Designing a minibinder for glutaconyl-CoA decarboxylase subunit gamma

The target is glutaconyl-CoA decarboxylase subunit gamma from the Terrabacteria group.

Target sequence: MEIKARIPGTIVAINVKPGDTVKARDNLGTMEAMKMEQPIPCPKDGVVKDVLVSVGDKVKSGAVLFTIE

Starting binder sequence: SRKKLLKEIFLKALEASKKGAKKVLKKGIIYQEPVTAIDPKTGDILKFSIVIEYDKENDVPFLNVYRARDSDITKEDFDFLNKLANENVDEVFN

A model of the two together, with the target as the first chain:
């Protein structure tokens, strides 16, 4: 499962690493968009497979941020 | 304390946001309830939004807090507010 950016923004924090067990609604990181900081919630239970971004990265709408398996 | 104040403001705003949950489920849109308040002890400007959304693909409702960049809400405050949001998501969507 791919966790994508819904809008363009900047990655402010990353809270997980590959291999971490996560649950639905867990906060995977923080993104800033449109002058608001927002959590990046996990949509389902799983295990983090990839972390495809780093703090400071600017991402476009649809960019894959994390993958969960 | 700051946490007690935030909880009071959050719960009041949460009650106001419940009508937005119907719109999110019905229309599949994101609903935002903006909040601005002042901490009377410090003068801090507490500016955030309660955000209601529904992930249709995974059948998961979300209740999140976004903090305004020009707000005096700290990272600790932000994390606390999102913890409150997660604890109350079922109430908003039921």
């Amino acid at each position: 499962m791919e966790i994508k950016a819904r809008i363009p923004g900047t990655i402010v924090a990353i809270n997980v690493k590959p291999g971490d067990t996560v649950k639905a609604r867990d906060n995977l990181g923080t993104m800033e968009a449109m002058k608001m900081e927002q959590p990046i919630p996990c949509p389902k239970d799983g295990v983090v497979k990839d972390v495809l971004v780093s703090v400071g990265d600017k991402v476009k709408s649809g960019a894959v941020l994390f993958t969960i398996e | 304390s700051r946490k007690k104040l935030l909880k009071e403001i959050f719960l009041k705003a949460l009650e106001a946001s419940k009508k937005g949950a119907k719109k999110v489920l019905k229309k599949g849109i994101i609903y935002q309830e903006p909040v601005t308040a002042i901490d009377p002890k410090t003068g801090d400007i507490l500016k955030f939004s309660i955000v209601i959304e529904y992930d249709k693909e995974n059948d998961v409702p979300f209740l999140n807090v976004y903090r305004a960049r020009d707000s005096d809400i700290t990272k600790e405050d932000f994390d606390f507010l999102n913890k409150l949001a997660n604890e109350n998501v079922d109430e908003v969507f039921n």

All structures and outcomes here are computed predictions that have not been verified by measurement.

Q: What does Val65Ala, in the binder's third strand, do to the starting design?

A: It is predicted to be neutral. Valine and alanine both only graze the target's Glu37 and Pro39, so trimming this side chain appears to cost little. The starting design remains the baseline, the best design so far, on which the next is built.

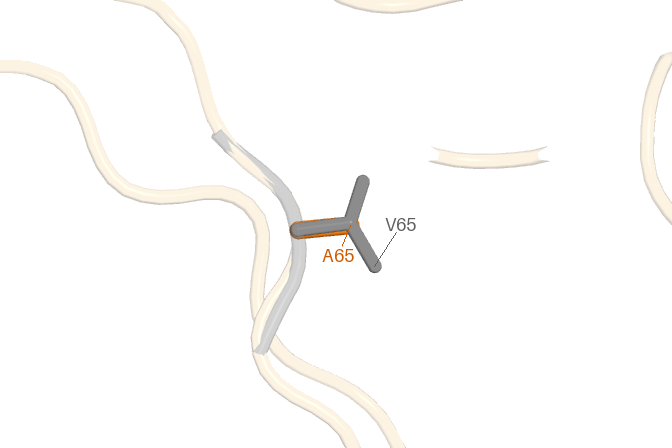
Val65Ala is shown with the old side chain in gray and the new in orange, with no target residue (blue in the close-ups) near enough to draw. The close-ups each come from a single predicted structure, whose polar contacts are dashed; the discussion ignores those that don't recur across predictions.

Q: What about Pro61Tyr, earlier in the same strand?

A: Predicted affinity rises, and Tyr61 joins the baseline. Proline rests against the target's Arg25 and forms a backbone hydrogen bond to it; tyrosine keeps only the bond. The binder's Tyr66 also loses its hydrogen bond to the target's Arg6. These contacts do not explain the gain, though removing proline, which suits strands poorly, may help the backbone.

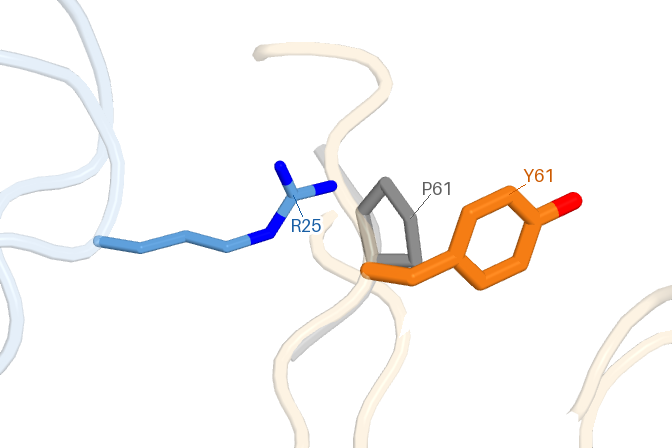
Pro61Tyr is shown beside the target's Arg25.

Q: How does Arg69Val, in the loop after the third strand, fare?

A: It is favored by the calculation and carried forward. Arginine forms a salt bridge with the target's Glu32 and lies against Lys35. Valine gives up the salt bridge, keeps the backbone hydrogen bond with Lys35 and nestles among the target's Glu32, Lys35 and Met36. Compact nonpolar packing seems to be worth more here than a charge pair.

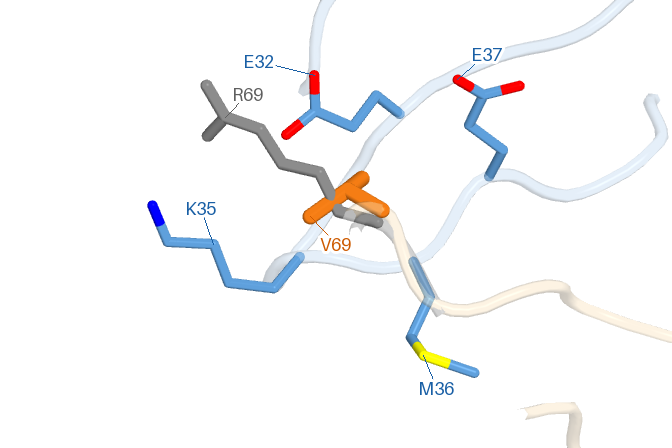
Arg69Val is shown with the target's Glu32, Lys35, Met36 and Glu37.

Q: What happens when Ile30Gln, Val65Phe, Phe78Val and Asn86Gly are combined?

A: The modelled interaction gets weaker, and none is kept. In the binder's second helix, Phe78 covers the target's Thr30, Glu37, Gln38 and Pro39, while Asn86 hydrogen bonds to the backbone of the target's Arg25. Their smaller replacements make no lasting contact. Binder positions 30 and 65 remain marginal, and the binder's Asp90 gains a salt bridge with Arg25. The lost helix contacts are a plausible cause, but no substitution is isolated.

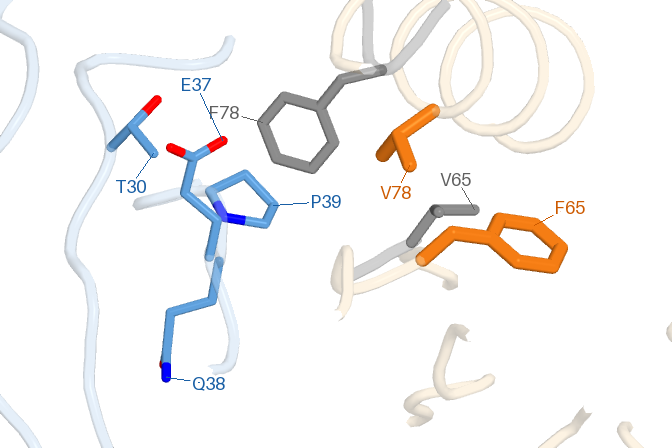
Phe78Val and Val65Phe are shown with the target's Thr30, Glu37, Gln38 and Pro39.

Q: What is the effect of Val89Asp, in the second helix?

A: Predicted affinity falls, so Val89 stays. Both residues lie against the target's Arg25, and aspartate adds a salt bridge to it. However, the binder's Tyr61 loses its backbone hydrogen bond to that arginine, and the binder's Val60 comes away from the target's Pro43. The new charge may draw Arg25 out of an arrangement that suits the binder's strand.

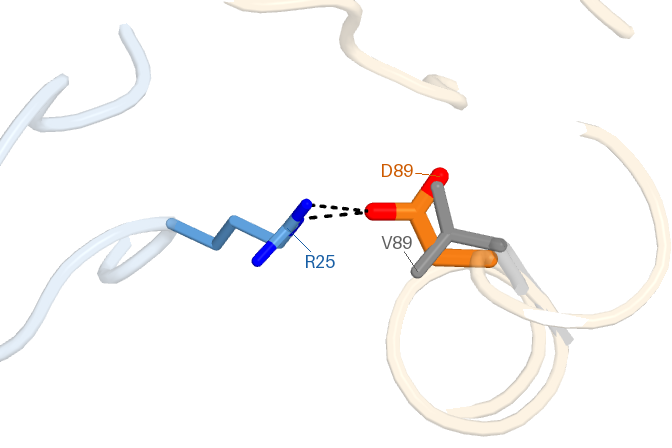
Val89Asp is shown beside the target's Arg25.

Q: How does Val60Ile, in the third strand, compare with the baseline?

A: It outperforms the baseline in silico and replaces it. Valine touches the target's Pro43, whereas isoleucine, larger by one carbon, reaches both Pro43 and Arg25. It probably fills the space between them better while keeping the branched shape that suits a strand.

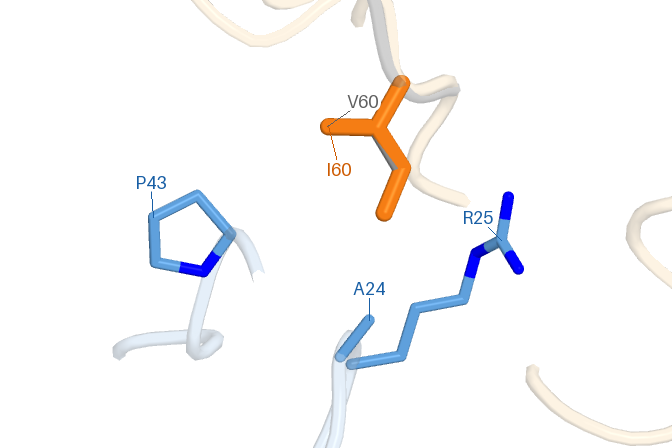
Val60Ile is shown with the target's Ala24, Arg25 and Pro43.

Q: What comes of making Asn58Tyr, Arg67Lys and Asn82Gln together?

A: The design is disfavored by the calculation and set aside. At binder loop position 58, tyrosine extends the contact with the target's Pro43 to Met1 and Lys44. Lys67 retains arginine's backbone hydrogen bond and salt bridge with the target's Glu37 but loses its close packing there, and binder position 82 stays peripheral. The binder's Phe78 also parts from the target's Thr30, Gln38 and Pro39. These losses may outweigh the gains, though the substitution responsible is unclear.

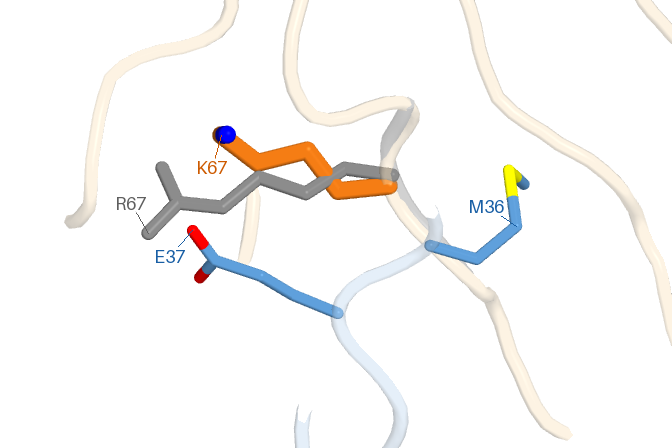
Arg67Lys is shown with the target's Met36 and Glu37.

Q: What does Phe78Trp do in the second helix?

A: Predicted affinity is about unchanged, and the baseline keeps phenylalanine. Tryptophan still covers the target's Thr30, Glu37 and Gln38, though no longer Pro39. This patch appears to accept either aromatic side chain, with no evident reward for the larger one.

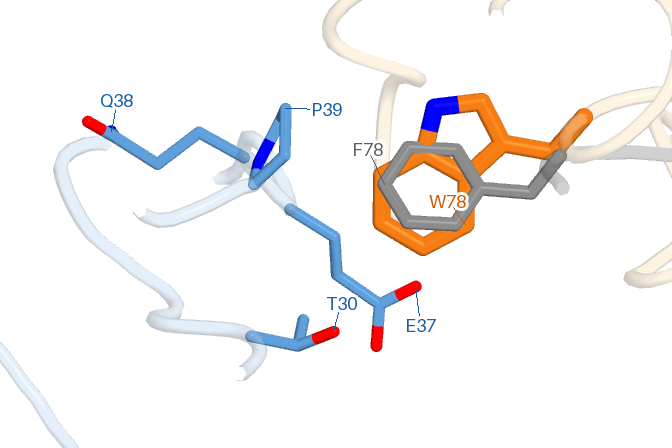
Phe78Trp is shown with the target's Thr30, Glu37, Gln38 and Pro39.

Q: And Val69Trp, in the loop after the third strand?

A: This is predicted to be deleterious, so Val69 is retained. Tryptophan preserves the backbone hydrogen bond and packing with the target's Lys35 but loses valine's contacts with Glu32 and Met36. Since arginine also trails valine, the site seems to prefer a small side chain that can sit close.

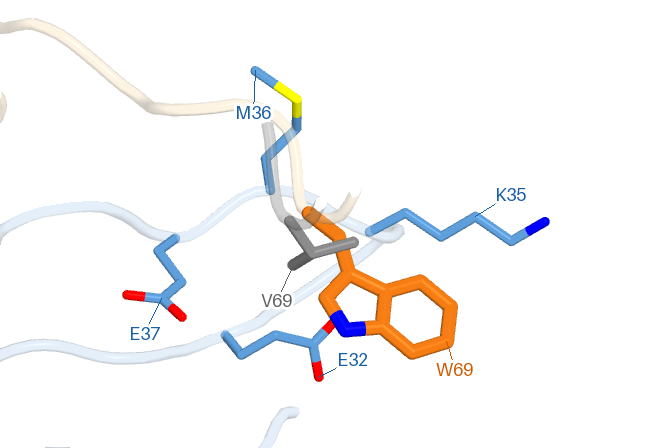
Val69Trp is shown with the target's Glu32, Lys35, Met36 and Glu37.

Q: How does the design respond to Ile60Tyr, in the third strand?

A: Predicted affinity falls sharply, and Ile60 stays. Isoleucine spans the target's Arg25 and Pro43. Tyrosine instead lies against Ala24 and Arg25, hydrogen bonding to the latter, and the binder's Asn58 also loses touch with Pro43. The new bond seems a poor exchange for nonpolar contact with the proline ring.

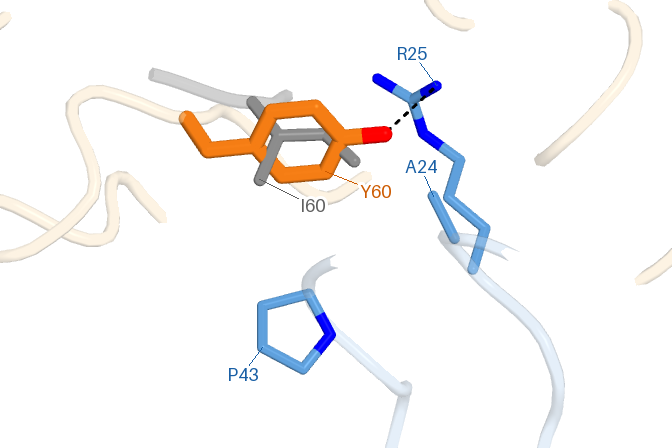
Ile60Tyr is shown with the target's Ala24, Arg25 and Pro43.

Q: What follows from Glu8Lys, in the first helix?

A: The calculation shows no clear preference, and the baseline stands. Neither side chain makes a sustained contact with the target, which probably explains why reversing the charge matters so little.

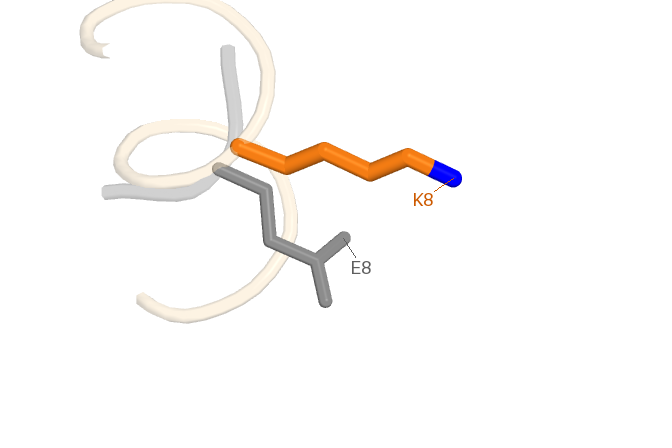
Glu8Lys is shown, with no target residue near enough to draw.

Q: What about Val65Tyr, in the third strand?

A: The modelled interaction gets much weaker, so the substitution is dropped. Like valine, tyrosine only brushes the target's Glu37 and Pro39. Elsewhere, the binder's Ile30 leaves the target's Arg6, its Tyr66 loses a hydrogen bond to the target's Gln38, and its Phe78 leaves the target's Thr30. As alanine is tolerated and phenylalanine appears in a disfavored design, bulk here probably disturbs the surrounding interface.

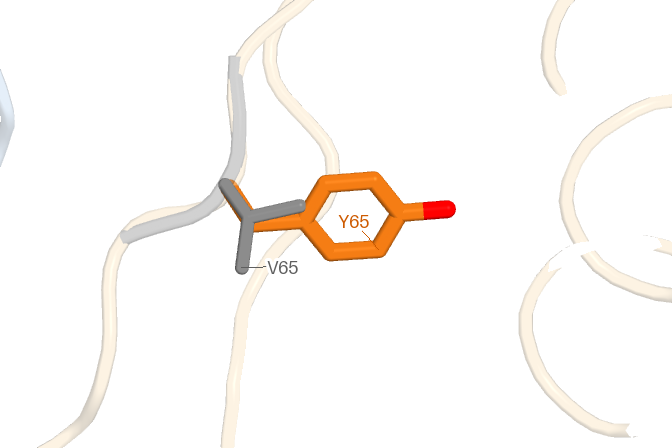
Val65Tyr is shown without target residues, none being close enough to draw.

Q: How does Tyr66Ile, at the next position, fare?

A: It underperforms in silico and is not kept. Tyrosine lies across the target's Met36, Gln38 and Pro39 and hydrogen bonds to Gln38. Isoleucine still touches Met36 and Gln38 but loses Pro39 and the bond, while the binder's Ile30 slips off the target's Arg6. Both the ring's reach and its hydroxyl may matter.

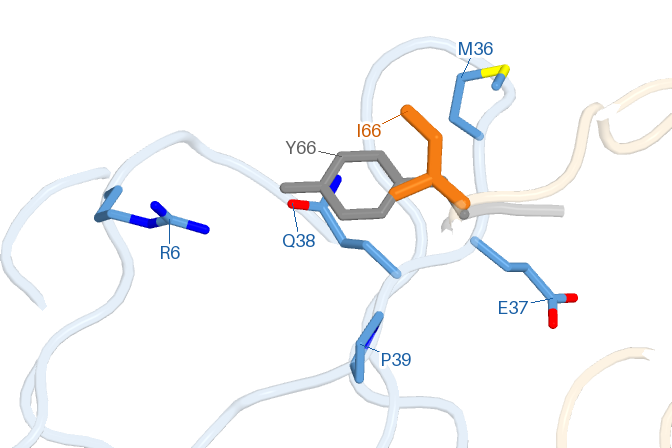
Tyr66Ile is shown with the target's Arg6, Met36, Glu37, Gln38 and Pro39.

Q: What do Val24Ala, Gln32Arg and Ile52Ala do together?

A: They are predicted to be beneficial, and all enter the baseline. Binder positions 24, in the first helix, and 52, in the second strand, have no persistent target contact before or after. In the first strand, Gln32 skims the target's Met36, whereas Arg32 sits near the target's Arg6, a normally repulsive pairing. The binder's Asp90 gains a salt bridge with the target's Arg25. That may help, but the contacts do not clearly explain the gain or single out a substitution.

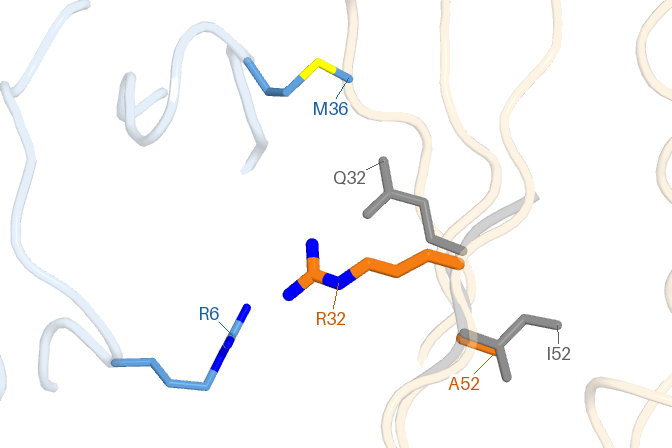
Gln32Arg and Ile52Ala are shown with the target's Arg6 and Met36.

Q: What happens with Ile60Ser, Lys75Tyr, Asn86His and Asp90Ser?

A: The design is strongly disfavored by the calculation and discarded. The binder cannot be placed reliably on the target, so its new contacts are unknown. In the baseline, Ile60 sits against the target's Arg25 and Pro43, and Asp90 pairs with Arg25, while the second helix's Lys75 and Asn86 make little or no contact. Losing the nonpolar side chain and the acid could both hurt, but their effects cannot be separated.

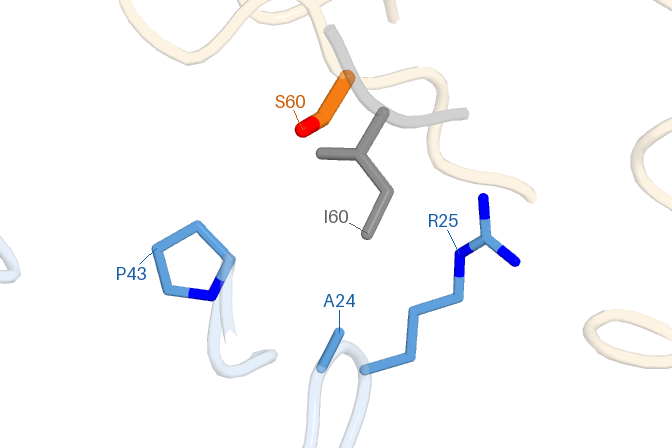
Ile60Ser is shown with the target's Ala24, Arg25 and Pro43.

Q: How does the combination of Ile30Thr, Phe62Tyr and Ala68Ser compare?

A: Predicted affinity falls, leaving the baseline as it is. Threonine at binder loop position 30 loses isoleucine's contact with the target's Arg6. In the third strand, Tyr62 keeps phenylalanine's contacts with the target's Arg25, Pro41 and Pro43 but not Cys42, and position 68 remains marginal. The binder's Ile60 also leaves Pro43, although its Asn86 gains a hydrogen bond to the Arg25 backbone. Reduced nonpolar packing is a likely, if unproven, cause.

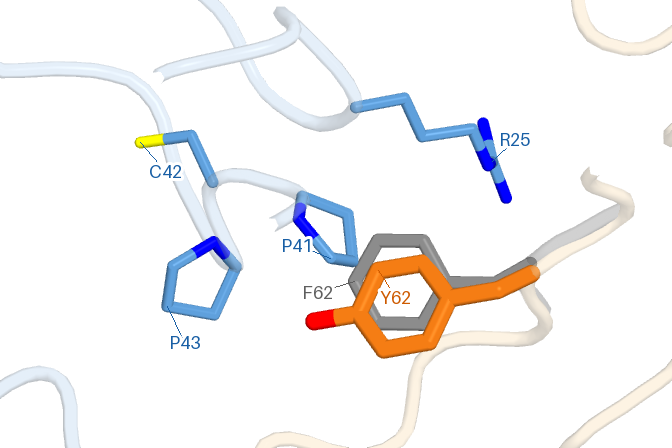
Phe62Tyr is shown with the target's Arg25, Pro41, Cys42 and Pro43.

Q: What is the joint effect of Pro40Lys, Asn64Met, Asp77Glu and Phe78Trp?

A: The modelled interaction gets stronger, and this design becomes the baseline. In the third strand, Asn64 touches the target's Pro39, while the longer, nonpolar methionine also reaches Pro41. Trp78 again covers the target's Thr30, Glu37 and Gln38 but gives up Pro39. Binder positions 40 and 77 make no stable contact either way, and the binder's Arg67 loses its packing against Glu37. With Phe78Trp neutral alone on an earlier baseline, Met64 is a plausible contributor, but the gain belongs to the group.

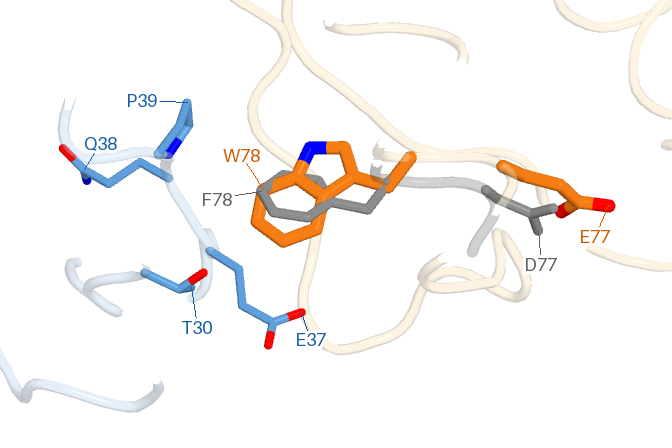
Phe78Trp and Asp77Glu are shown with the target's Thr30, Glu37, Gln38 and Pro39.

That design is the best overall. It far outperforms the start in silico, and its interface is predicted with confidence. It carries Val24Ala, Gln32Arg, Pro40Lys, Ile52Ala, Val60Ile, Pro61Tyr, Asn64Met, Arg69Val, Asp77Glu and Phe78Trp.

Final binder sequence: SRKKLLKEIFLKALEASKKGAKKALKKGIIYREPVTAIDKKTGDILKFSIVAEYDKENDIYFLMVYRAVDSDITKEEWDFLNKLANENVDEVFN

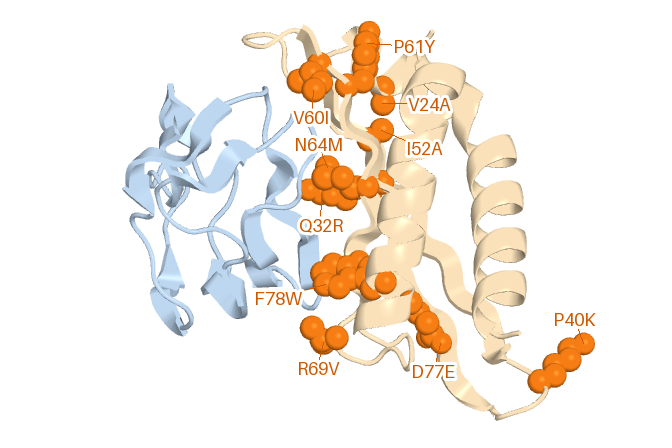
The final complex is shown with the target in pale blue, the binder in pale orange and the side chains that differ from the start as orange spheres.

Q: What does this target want from a binder?

A: The predictions favor an interface carried by the binder's third strand and the loop after it, with backbone hydrogen bonds from positions 61, 67 and 69 to the target's Arg25, Glu37 and Lys35, respectively. They prefer isoleucine at 60, tyrosine over proline at 61, a hydrogen-bonding tyrosine at 66 and a compact valine at 69. In the best design, the binder's nonpolar Phe62 and Met64 cover the target's proline-rich stretch from Pro39 to Pro43, and an aromatic residue at 78 lies over the target's Thr30, Glu37 and Gln38. The binder's Glu53, Arg67 and Asp90 add salt bridges to the target's Arg6, Glu37 and Arg25.

The predictions disfavor bulky aromatics at binder positions 60, 65 and 69, isoleucine at 66 and aspartate at 89. More generally, they argue against adding a salt bridge or hydrogen bond at the expense of existing packing, especially around the target's Arg25 and Pro43.